Client: The target is a DUF2188 domain-containing protein from Chitinophagaceae: MRSAGRPPVSPVQLKNGFYIEVCDKGTKKGMKIWNATEKAMQDAARLYEGYKTVLILGEYKEGSFAKETGSRR

The starting antibody Fv is: VH: QVQLVQSGAEVRKPGASTKVSCKASGYTVTNYDDHWVRQAPGQGLEWMGIILSLSGKTTYAQKLQGRVTMTRDTSTSTVYMELSSLRSEDTAVYYCARLVFINTDKPEIRMYWGQGTLVTVSS VL: QSVLTQPSSVSGTPGQRVTISCSGSSSKFGGLIINWYQQLPGTAPKLLIYGNSYRASGVPDRFSGSKSGTSASLAISGLQSEDEADYYCAAQYPSTNPWVFGGGTKLTVL

Predicted starting complex, target first:
């Protein structure tokens, strides 16, 4: 999903793919960033971690994230 | 491409305030941090503060705390820097800069700078 | 607070490789992320290197950045006369998001 959330009537839906969550340093809530592949997700995490807090969420498929999510700083 | 266009040069007296604007045009994503940086004549770059992209939180350089306010008006794509209680040592070129986090085809960071605004503080 | 130290000037001749150092006095330097900026006379600064070693879009590959323990370096190979400029390193402190610039280095191409 490219667009930032508008306040919708229904919950925001995630498309299948690989996600990181990017937060301003010192904050808890951030923005999920979609990636087409696991490699792209890992590359994005490496690039942004010096500037933002990054949590690797992993693959989103069939309405849920895979169990092997991890946190990353 | 993003372009940042700043308001024009100003002359102020000591004790007054100045408010410099920085208008962004072109395609922008929502994930960007806005910085202000100044440069006194013949001197190096001095970071003044940041508006963080996601929270909107501001953090200012310690020596400027209490005198500087930075704001963002997303409806007009404009960022402002206001500096109060001006002194002669505040004479400088003031730059806005936008750090953009891009994740379309491959992740990258880009930085765009305004043209600078000369603020002269003289009696 | 930590200060980023750069030499005030460096020089080289066309075709040479020059390096500009950026060092910190803090034990936390290893965790900092270093950017490098070029400022041509009379112009706004330009991002050259981000994330310690990534070249910004449009920056020639003869510019490279590196970082080790207590210092970072900007290297310019194949030096050209248009490389004559001021160069600044900058770092973000991780817990409070403040940035600091080094004092700057004037590169002269002889």
């Amino acid at each position: 999903m490219r667009s930032a959330g508008r306040p919708p009537v229904s919950p925001v839906q995630l498309k299948n793919g690989f996600y990181i969550e990017v937060c301003d340093k010192g904050t808890k809530k951030g923005m999920k960033i979609w990636n087409a592949t696991e490699k792209a997700m890992q590359d994005a995490a490496r690039l942004y971690e010096g500037y933002k807090t990054v949590l690797i969420l992993g693959e989103y498929k069939e309405g849920s994230f895979a169990k092997e999510t991890g946190s990353r700083r | 491409q993003v372009q940042l266009v700043q308001s024009g040069a100003e002359v102020r007296k000591p004790g007054a305030s100045t408010k410099v604007s920085c208008k962004a045009s072109g395609y922008t994503v929502t994930n960007y941090d806005d910085h202000w940086v100044r440069q006194a004549p013949g001197q190096g770059l001095e970071w003044m503060g940041i508006i963080l992209s996601l929270s909107g939180k501001t953090t200012y350089a310690q020596k400027l705390q209490g005198r500087v306010t930075m704001t963002r008006d997303t409806s007009t794509s404009t960022v402002y820097m206001e500096l109060s209680s001006l002194r002669s040592e505040d004479t400088a070129v003031y730059y806005c800069a936008r750090l953009v986090f891009i994740n379309t085809d491959k992740p990258e960071i880009r930085m765009y700078w305004g043209q600078g605004t000369l603020v002269t503080v003289s009696s | 607070q930590s200060v980023l130290t750069q030499p005030s000037s460096v020089s080289g001749t066309p075709g040479q490789r020059v390096t500009i150092s950026c060092s910190g006095s803090s034990s936390k330097f290893g965790g900092l992320i270093i950017n490098w900026y070029q400022q041509l006379p009379g112009t706004a600064p330009k991002l050259l290197i981000y994330g310690n070693s990534y070249r910004a879009s449009g920056v020639p590959d003869r510019f490279s950045g590196s970082k080790s323990g207590t210092s970072a370096s900007l290297a310019i190979s194949g030096l050209q006369s248009e490389d004559e400029a001021d160069y600044y390193c900058a770092a973000q402190y991780p817990s409070t998001n403040p940035w600091v610039f080094g004092g700057g280095t004037k590169l002269t191409v002889l």

Consultant: All structures and outcomes here are computed predictions rather than measurements, so real binding may differ.

Client: The first candidate combines H:tyrosine 27 to arginine, H:serine 55 to tyrosine, H:threonine 104 to isoleucine and L:isoleucine 33 to aspartate. Numbering is sequential along each chain, with H: for heavy, L: for light and no prefix for the target. Is the effect on affinity enhancing, neutral or detrimental?

Consultant: Strongly detrimental, by prediction. In the parent, H:Ser55 hydrogen-bonds to Asp24 and rests against Thr27, while L:Ile33 lies against Gly50 and Tyr51. The other two positions have no steady contact. The candidate has no reliable binding pose, so no single mutation can be blamed, and the starting design remains the parent.

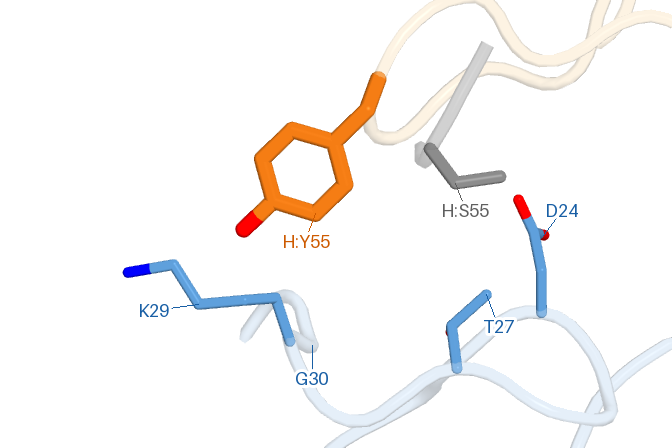
H:serine 55 to tyrosine beside Asp24 and Thr27, with the old side chain gray, the new one orange and target residues blue. Throughout, dashed lines are the polar contacts of just the one model drawn; a bond that most other predictions lack is treated as absent in the text.

Client: Does H:proline 107 to leucine weaken the interaction?

Consultant: No, the predicted interaction tightens. Both residues, in CDR-H3, sit against Asp43, Ala44 and Leu47. Elsewhere, H:Ser55 adds packing against Asp24, while H:Asn103 loses its hydrogen bonds to Asn35 and the Trp34 backbone. Leucine may fit this partly hydrophobic helix surface better, or relax the loop. This candidate becomes the parent.

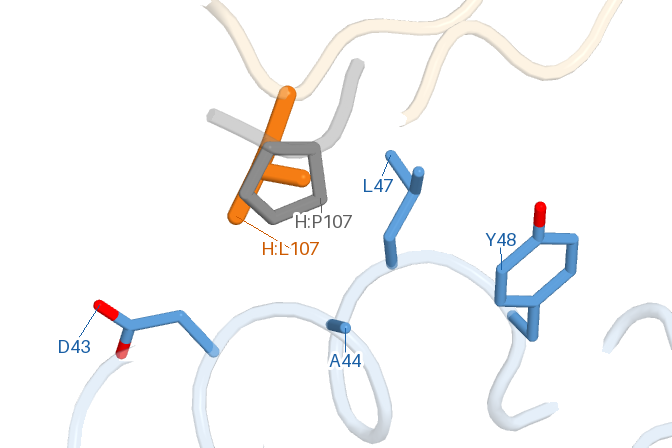
H:proline 107 to leucine, with target Asp43, Ala44, Leu47 and Tyr48.

Client: Does L:glycine 51 to leucine weaken or strengthen the grip?

Consultant: It weakens the modelled grip. This CDR-L2 glycine makes a backbone hydrogen bond to target Tyr51. Leucine trades that bond for packing against Leu47, Gly50 and Tyr51, which apparently does not repay the loss. The glycine stays.

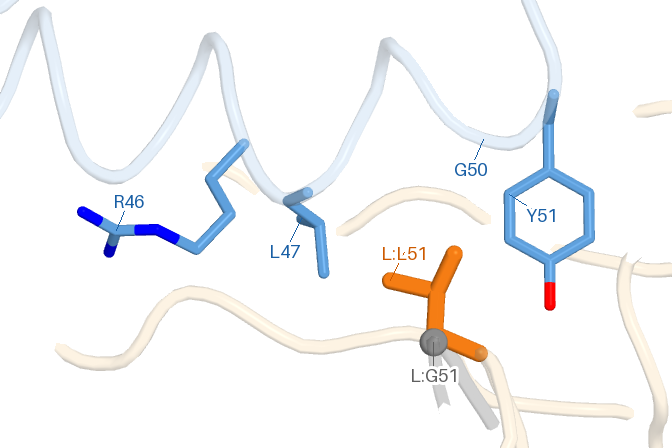
L:glycine 51 to leucine, with target Leu47, Gly50 and Tyr51.

Client: Is the H:phenylalanine 101 to leucine version a better binder than the parent?

Consultant: No, it is predicted to be far poorer. In CDR-H3, the phenyl ring contacts Tyr48, Tyr51 and Lys52, whereas leucine misses Tyr51. The pose shifts, L:Trp99 leaves Tyr51, and H:Asn31 loses its hydrogen bond to Tyr48. New contacts from H:Ile102 to Tyr48 and L:Gln92 to Tyr51 do not compensate. A broad, flat ring seems necessary to span both tyrosines.

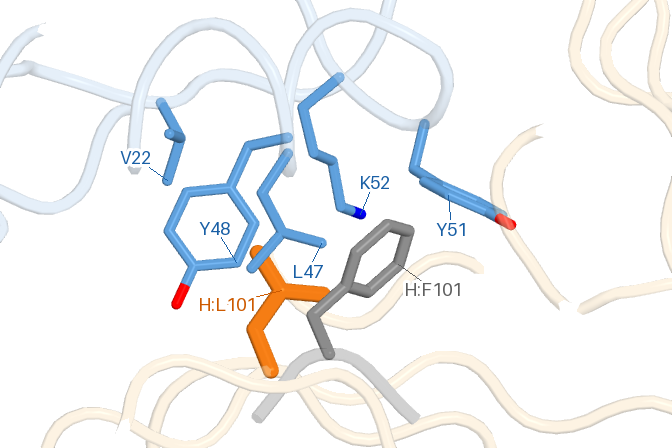
H:phenylalanine 101 to leucine, with target Tyr48, Tyr51 and Lys52.

Client: How does binding change with H:leucine 52 to glutamine, H:serine 53 to isoleucine, H:leucine 107 to serine and L:asparagine 35 to histidine together?

Consultant: They sharply erode predicted binding. The parent has H:Leu52 against Asp24, H:Leu107 against the helix around Leu47, and hydrogen bonds from H:Ser53 to Lys52 and L:Asn35 to Tyr51. The candidate cannot be placed on the target with confidence. Disturbing several contact points together may be too much, but their effects cannot be separated.

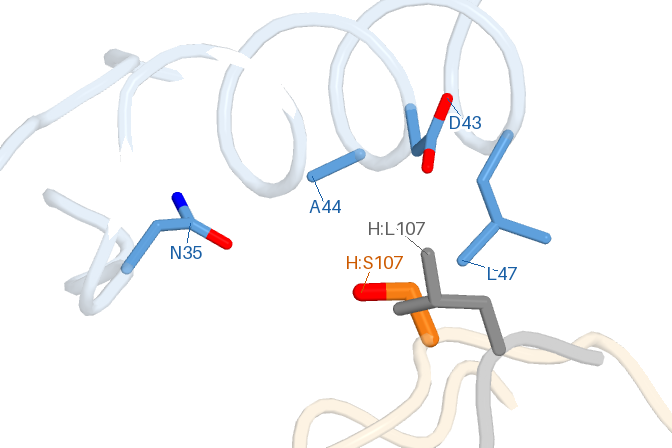
H:leucine 107 to serine, with target Asp43, Ala44 and Leu47.

Client: With H:phenylalanine 101 to tyrosine, is binding increased, decreased or unchanged?

Consultant: Decreased, in the prediction. Tyrosine keeps the ring's contacts with Tyr48, Tyr51 and Lys52, though H:Ser55 loses touch with Thr27. The penalty is smaller than for leucine, suggesting that the ring matters and that the added hydroxyl is awkward to accommodate. Phenylalanine stays.

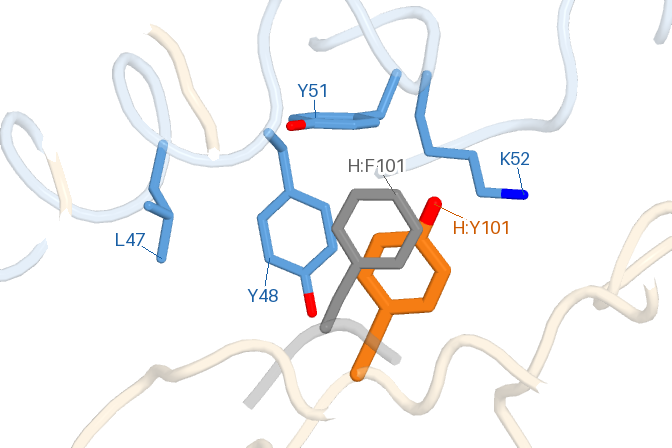
H:phenylalanine 101 to tyrosine, with target Tyr48, Tyr51 and Lys52.

Client: Take H:asparagine 31 to tyrosine, H:leucine 52 to asparagine, H:leucine 107 to histidine and L:tyrosine 50 to leucine. Enhancing, neutral or detrimental?

Consultant: Very detrimental to expected affinity. In the parent, H:Asn31 hydrogen-bonds to Tyr48, H:Leu52 meets Asp24, H:Leu107 covers Asp43, Ala44 and Leu47, and L:Tyr50 grazes Leu47 and Tyr51. No dependable pose emerges for the candidate, so there are no new contacts to compare, and the parent stands.

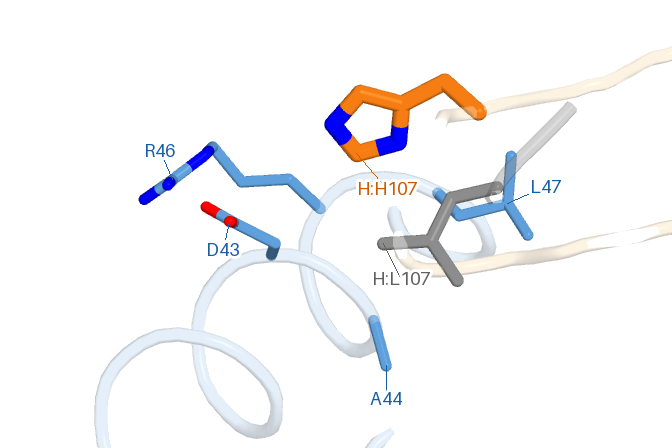
H:leucine 107 to histidine near target Asp43, Ala44 and Leu47, with the candidate laid onto the parent's pose.

Client: Does H:isoleucine 102 to alanine weaken the interaction?

Consultant: Yes, the computed interaction is much weaker. This CDR-H3 isoleucine only brushes Leu47, and alanine even gains a backbone hydrogen bond to Tyr48. However, H:Asn31 loses its bond to Tyr48 and H:Ser55 leaves Thr27. The direct contacts do not explain so large a drop; isoleucine may support the loop's shape.

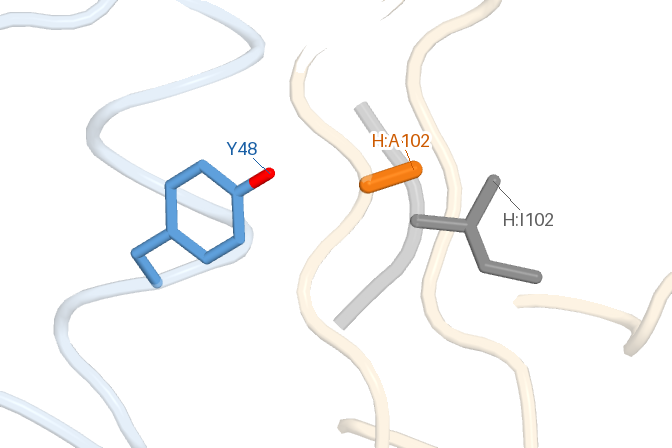
H:isoleucine 102 to alanine, with target Tyr48.

Client: Does L:threonine 96 to alanine weaken or strengthen the grip?

Consultant: Neither, the predicted grip is essentially unchanged. This CDR-L3 position has no lasting target contact with either side chain. Neighbouring L:Asn97 gains a hydrogen bond to the Lys25 backbone without evident benefit, and the mutation is not carried forward.

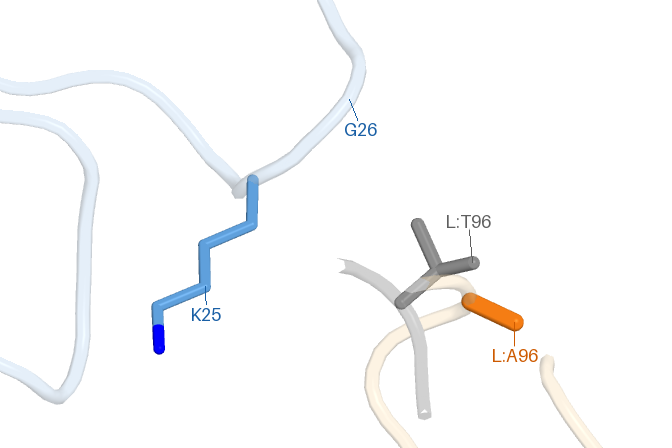
L:threonine 96 to alanine, with target Lys25 and Gly26.

Client: Is the L:glycine 51 to glutamate version a better binder than the parent?

Consultant: No, it is modelled as a poorer one. Glutamate leans on Leu47 and Tyr51 but gives up glycine's backbone hydrogen bond. Tyr51 also loses its bond to L:Asn35 and its packing with L:Ile33 and L:Trp99, while picking up L:Gln92. Since both leucine and glutamate do worse here, the likely problem is bulk beside Tyr51.

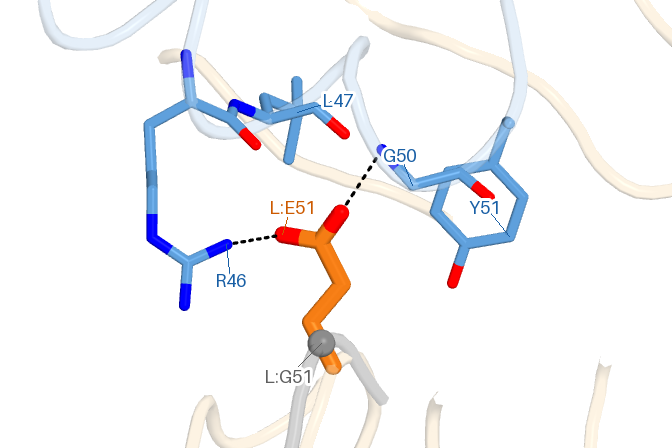
L:glycine 51 to glutamate, with target Leu47, Gly50 and Tyr51.

Client: Briefly, how does H:glutamate 108 to isoleucine change binding?

Consultant: It erodes predicted binding. This CDR-H3 glutamate only skims Leu47, and isoleucine makes no steady contact, although H:Leu107 now reaches Tyr48. These contacts leave the decline unexplained. Glutamate stays.

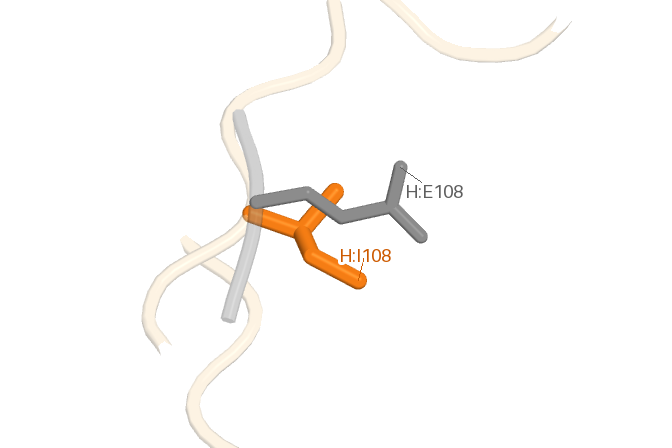
H:glutamate 108 to isoleucine, with the parent laid onto the new pose and no target residue close enough to draw.

Client: With L:tyrosine 50 to leucine alone, is binding increased, decreased or unchanged?

Consultant: Greatly decreased, by prediction. This framework tyrosine has only glancing contact with Leu47 and Tyr51, yet with leucine the complex has no trustworthy pose. The ring may brace the neighbouring loops. This mutation could also be enough to account for the result of the earlier combination containing it.

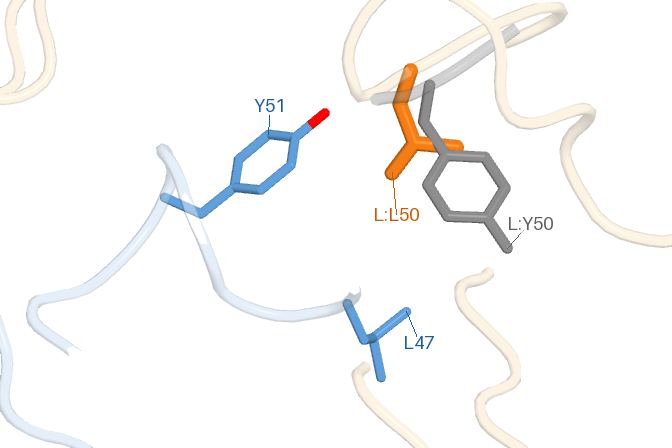
L:tyrosine 50 to leucine near target Leu47 and Tyr51, with the candidate laid onto the parent's pose.

Client: Is H:leucine 52 to glycine enhancing, neutral or detrimental for affinity?

Consultant: Enhancing, as computed. In CDR-H2, leucine presses against Asp24, whereas glycine scarcely reaches Asp24 and Lys52. Lys52 exchanges its hydrogen bond to H:Ser53 for bonds to H:Asn31 and the H:Tyr32 backbone, and H:Asn31 releases Tyr48. Removing a bulky side chain may let the loops settle better around these charged residues. This candidate becomes the parent.

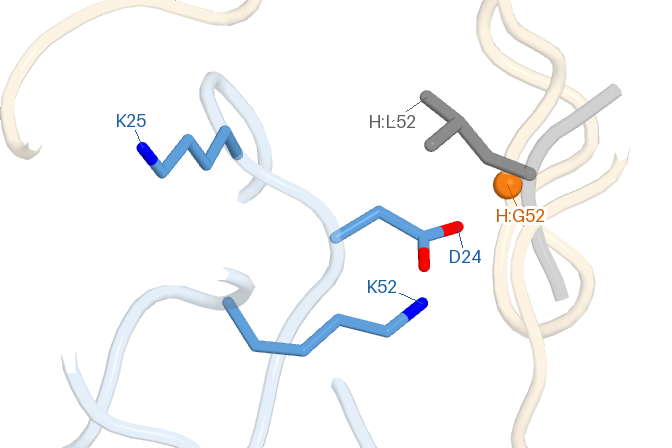
H:leucine 52 to glycine, with target Asp24, Lys25 and Lys52.

Client: Does H:asparagine 31 to phenylalanine weaken the interaction?

Consultant: No, the predicted interaction is essentially unaffected. This CDR-H1 asparagine touches Met31 and hydrogen-bonds to Lys52; phenylalanine instead lies against Val22, Tyr48 and Lys52. H:Tyr32 loses its bond to Lys52, while H:Asn103 bonds to Asn35 and packing grows around Leu47 and Tyr48. Gains and losses seem to cancel, and asparagine stays.

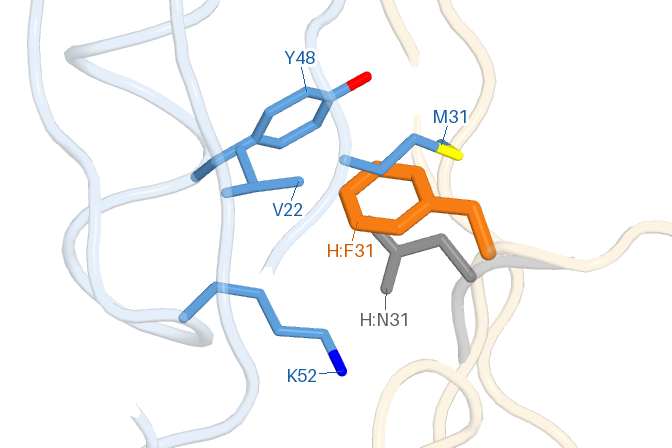
H:asparagine 31 to phenylalanine, with target Val22, Met31, Tyr48 and Lys52.

Client: Do H:asparagine 103 to histidine, H:arginine 110 to phenylalanine, L:isoleucine 33 to threonine and L:proline 94 to threonine together weaken or strengthen the grip?

Consultant: They strengthen the modelled grip. H:Asn103 has only marginal contacts, whereas histidine nestles against Ile33 and Tyr48 and hydrogen-bonds to Asn35 and Tyr48. L:Thr33 keeps the contacts with Gly50 and Tyr51, L:Thr94 loses proline's backbone bond to Lys25, and H:Phe110, like the arginine, has no steady contact.

Elsewhere, L:Tyr50 and L:Tyr54 close onto Leu47 and H:Leu107 swaps Asp43 for Tyr48, while H:Tyr32 releases Lys52 and H:Leu54 leaves Val22. Histidine's polar ring plausibly suits this mixed surface, but no candidate isolates it. All four mutations pass into the parent.

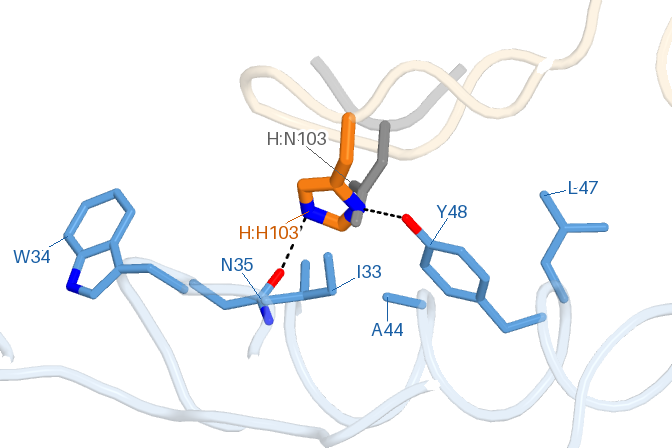
H:asparagine 103 to histidine, with target Ile33, Asn35 and Tyr48.

Client: Is the H:aspartate 33 to tryptophan version a better binder than the parent?

Consultant: No, it is expected to be much poorer. This CDR-H1 aspartate forms a salt bridge with Lys52, despite sitting near the like-charged Asp24. Tryptophan contacts Tyr51 and Lys52 but cannot pair with the charge. The pose moves, adding some packing elsewhere, but H:Asn31 loses its bond to Lys52 and H:Leu54 loses Cys23 and its backbone bond to Asp24. The salt bridge, or the aspartate's small size, probably helps align the binder.

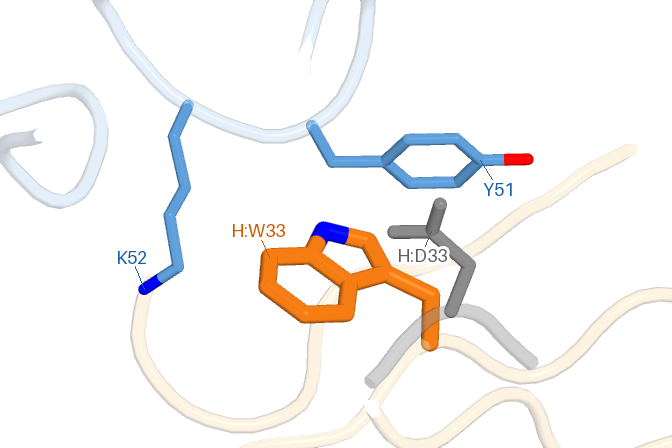
H:aspartate 33 to tryptophan near target Tyr51 and Lys52, with the parent laid onto the new pose.

Client: How does H:leucine 107 to methionine change binding?

Consultant: It erodes computed binding. Both side chains rest against Leu47 and Tyr48, so the contacts do not explain the difference. Branched leucine may fit more snugly than flexible methionine, and it stays.

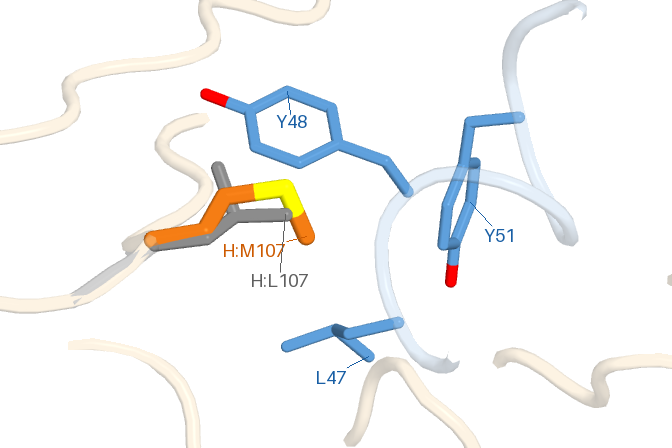
H:leucine 107 to methionine, with target Leu47, Tyr48 and Tyr51.

Client: Which design is best overall?

Consultant: The one carrying H:leucine 52 to glycine, H:asparagine 103 to histidine, H:proline 107 to leucine, H:arginine 110 to phenylalanine, L:isoleucine 33 to threonine and L:proline 94 to threonine. It is predicted to bind far better than the start, with a confidently modelled interface: VH: QVQLVQSGAEVRKPGASTKVSCKASGYTVTNYDDHWVRQAPGQGLEWMGIIGSLSGKTTYAQKLQGRVTMTRDTSTSTVYMELSSLRSEDTAVYYCARLVFIHTDKLEIFMYWGQGTLVTVSS VL: QSVLTQPSSVSGTPGQRVTISCSGSSSKFGGLTINWYQQLPGTAPKLLIYGNSYRASGVPDRFSGSKSGTSASLAISGLQSEDEADYYCAAQYTSTNPWVFGGGTKLTVL

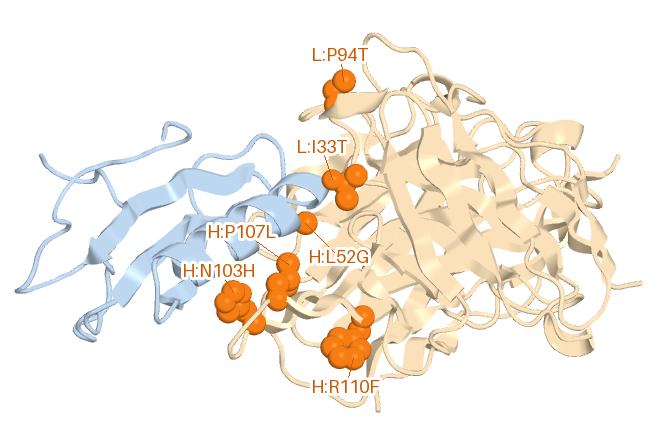
The final complex, with the target pale blue, the binder pale orange and side chains that differ from the start as orange spheres.

Client: What does this target want from a binder?

Consultant: The predictions favor a close, largely hydrophobic fit around the helix bearing Leu47, Tyr48 and Tyr51. That means phenylalanine at H:101 and leucine at H:107, with H:Leu99, H:Ile109 and L:Trp99 surrounding Tyr51, and L:Asn35 and the L:Gly51 backbone hydrogen-bonding to it. H:His103 links Tyr48 to the strand at Ile33 and Asn35, though its support comes only from a combination.

Around Asp24 and Lys52, they favor compact residues: H:Asp33 for the salt bridge, H:Ser55 and the H:Leu54 backbone for hydrogen bonds, and glycine at H:52.

They disfavor bulk at L:51, tryptophan at H:33, and trimming H:Ile102 or L:Tyr50, which appear to matter even when they hardly touch the target.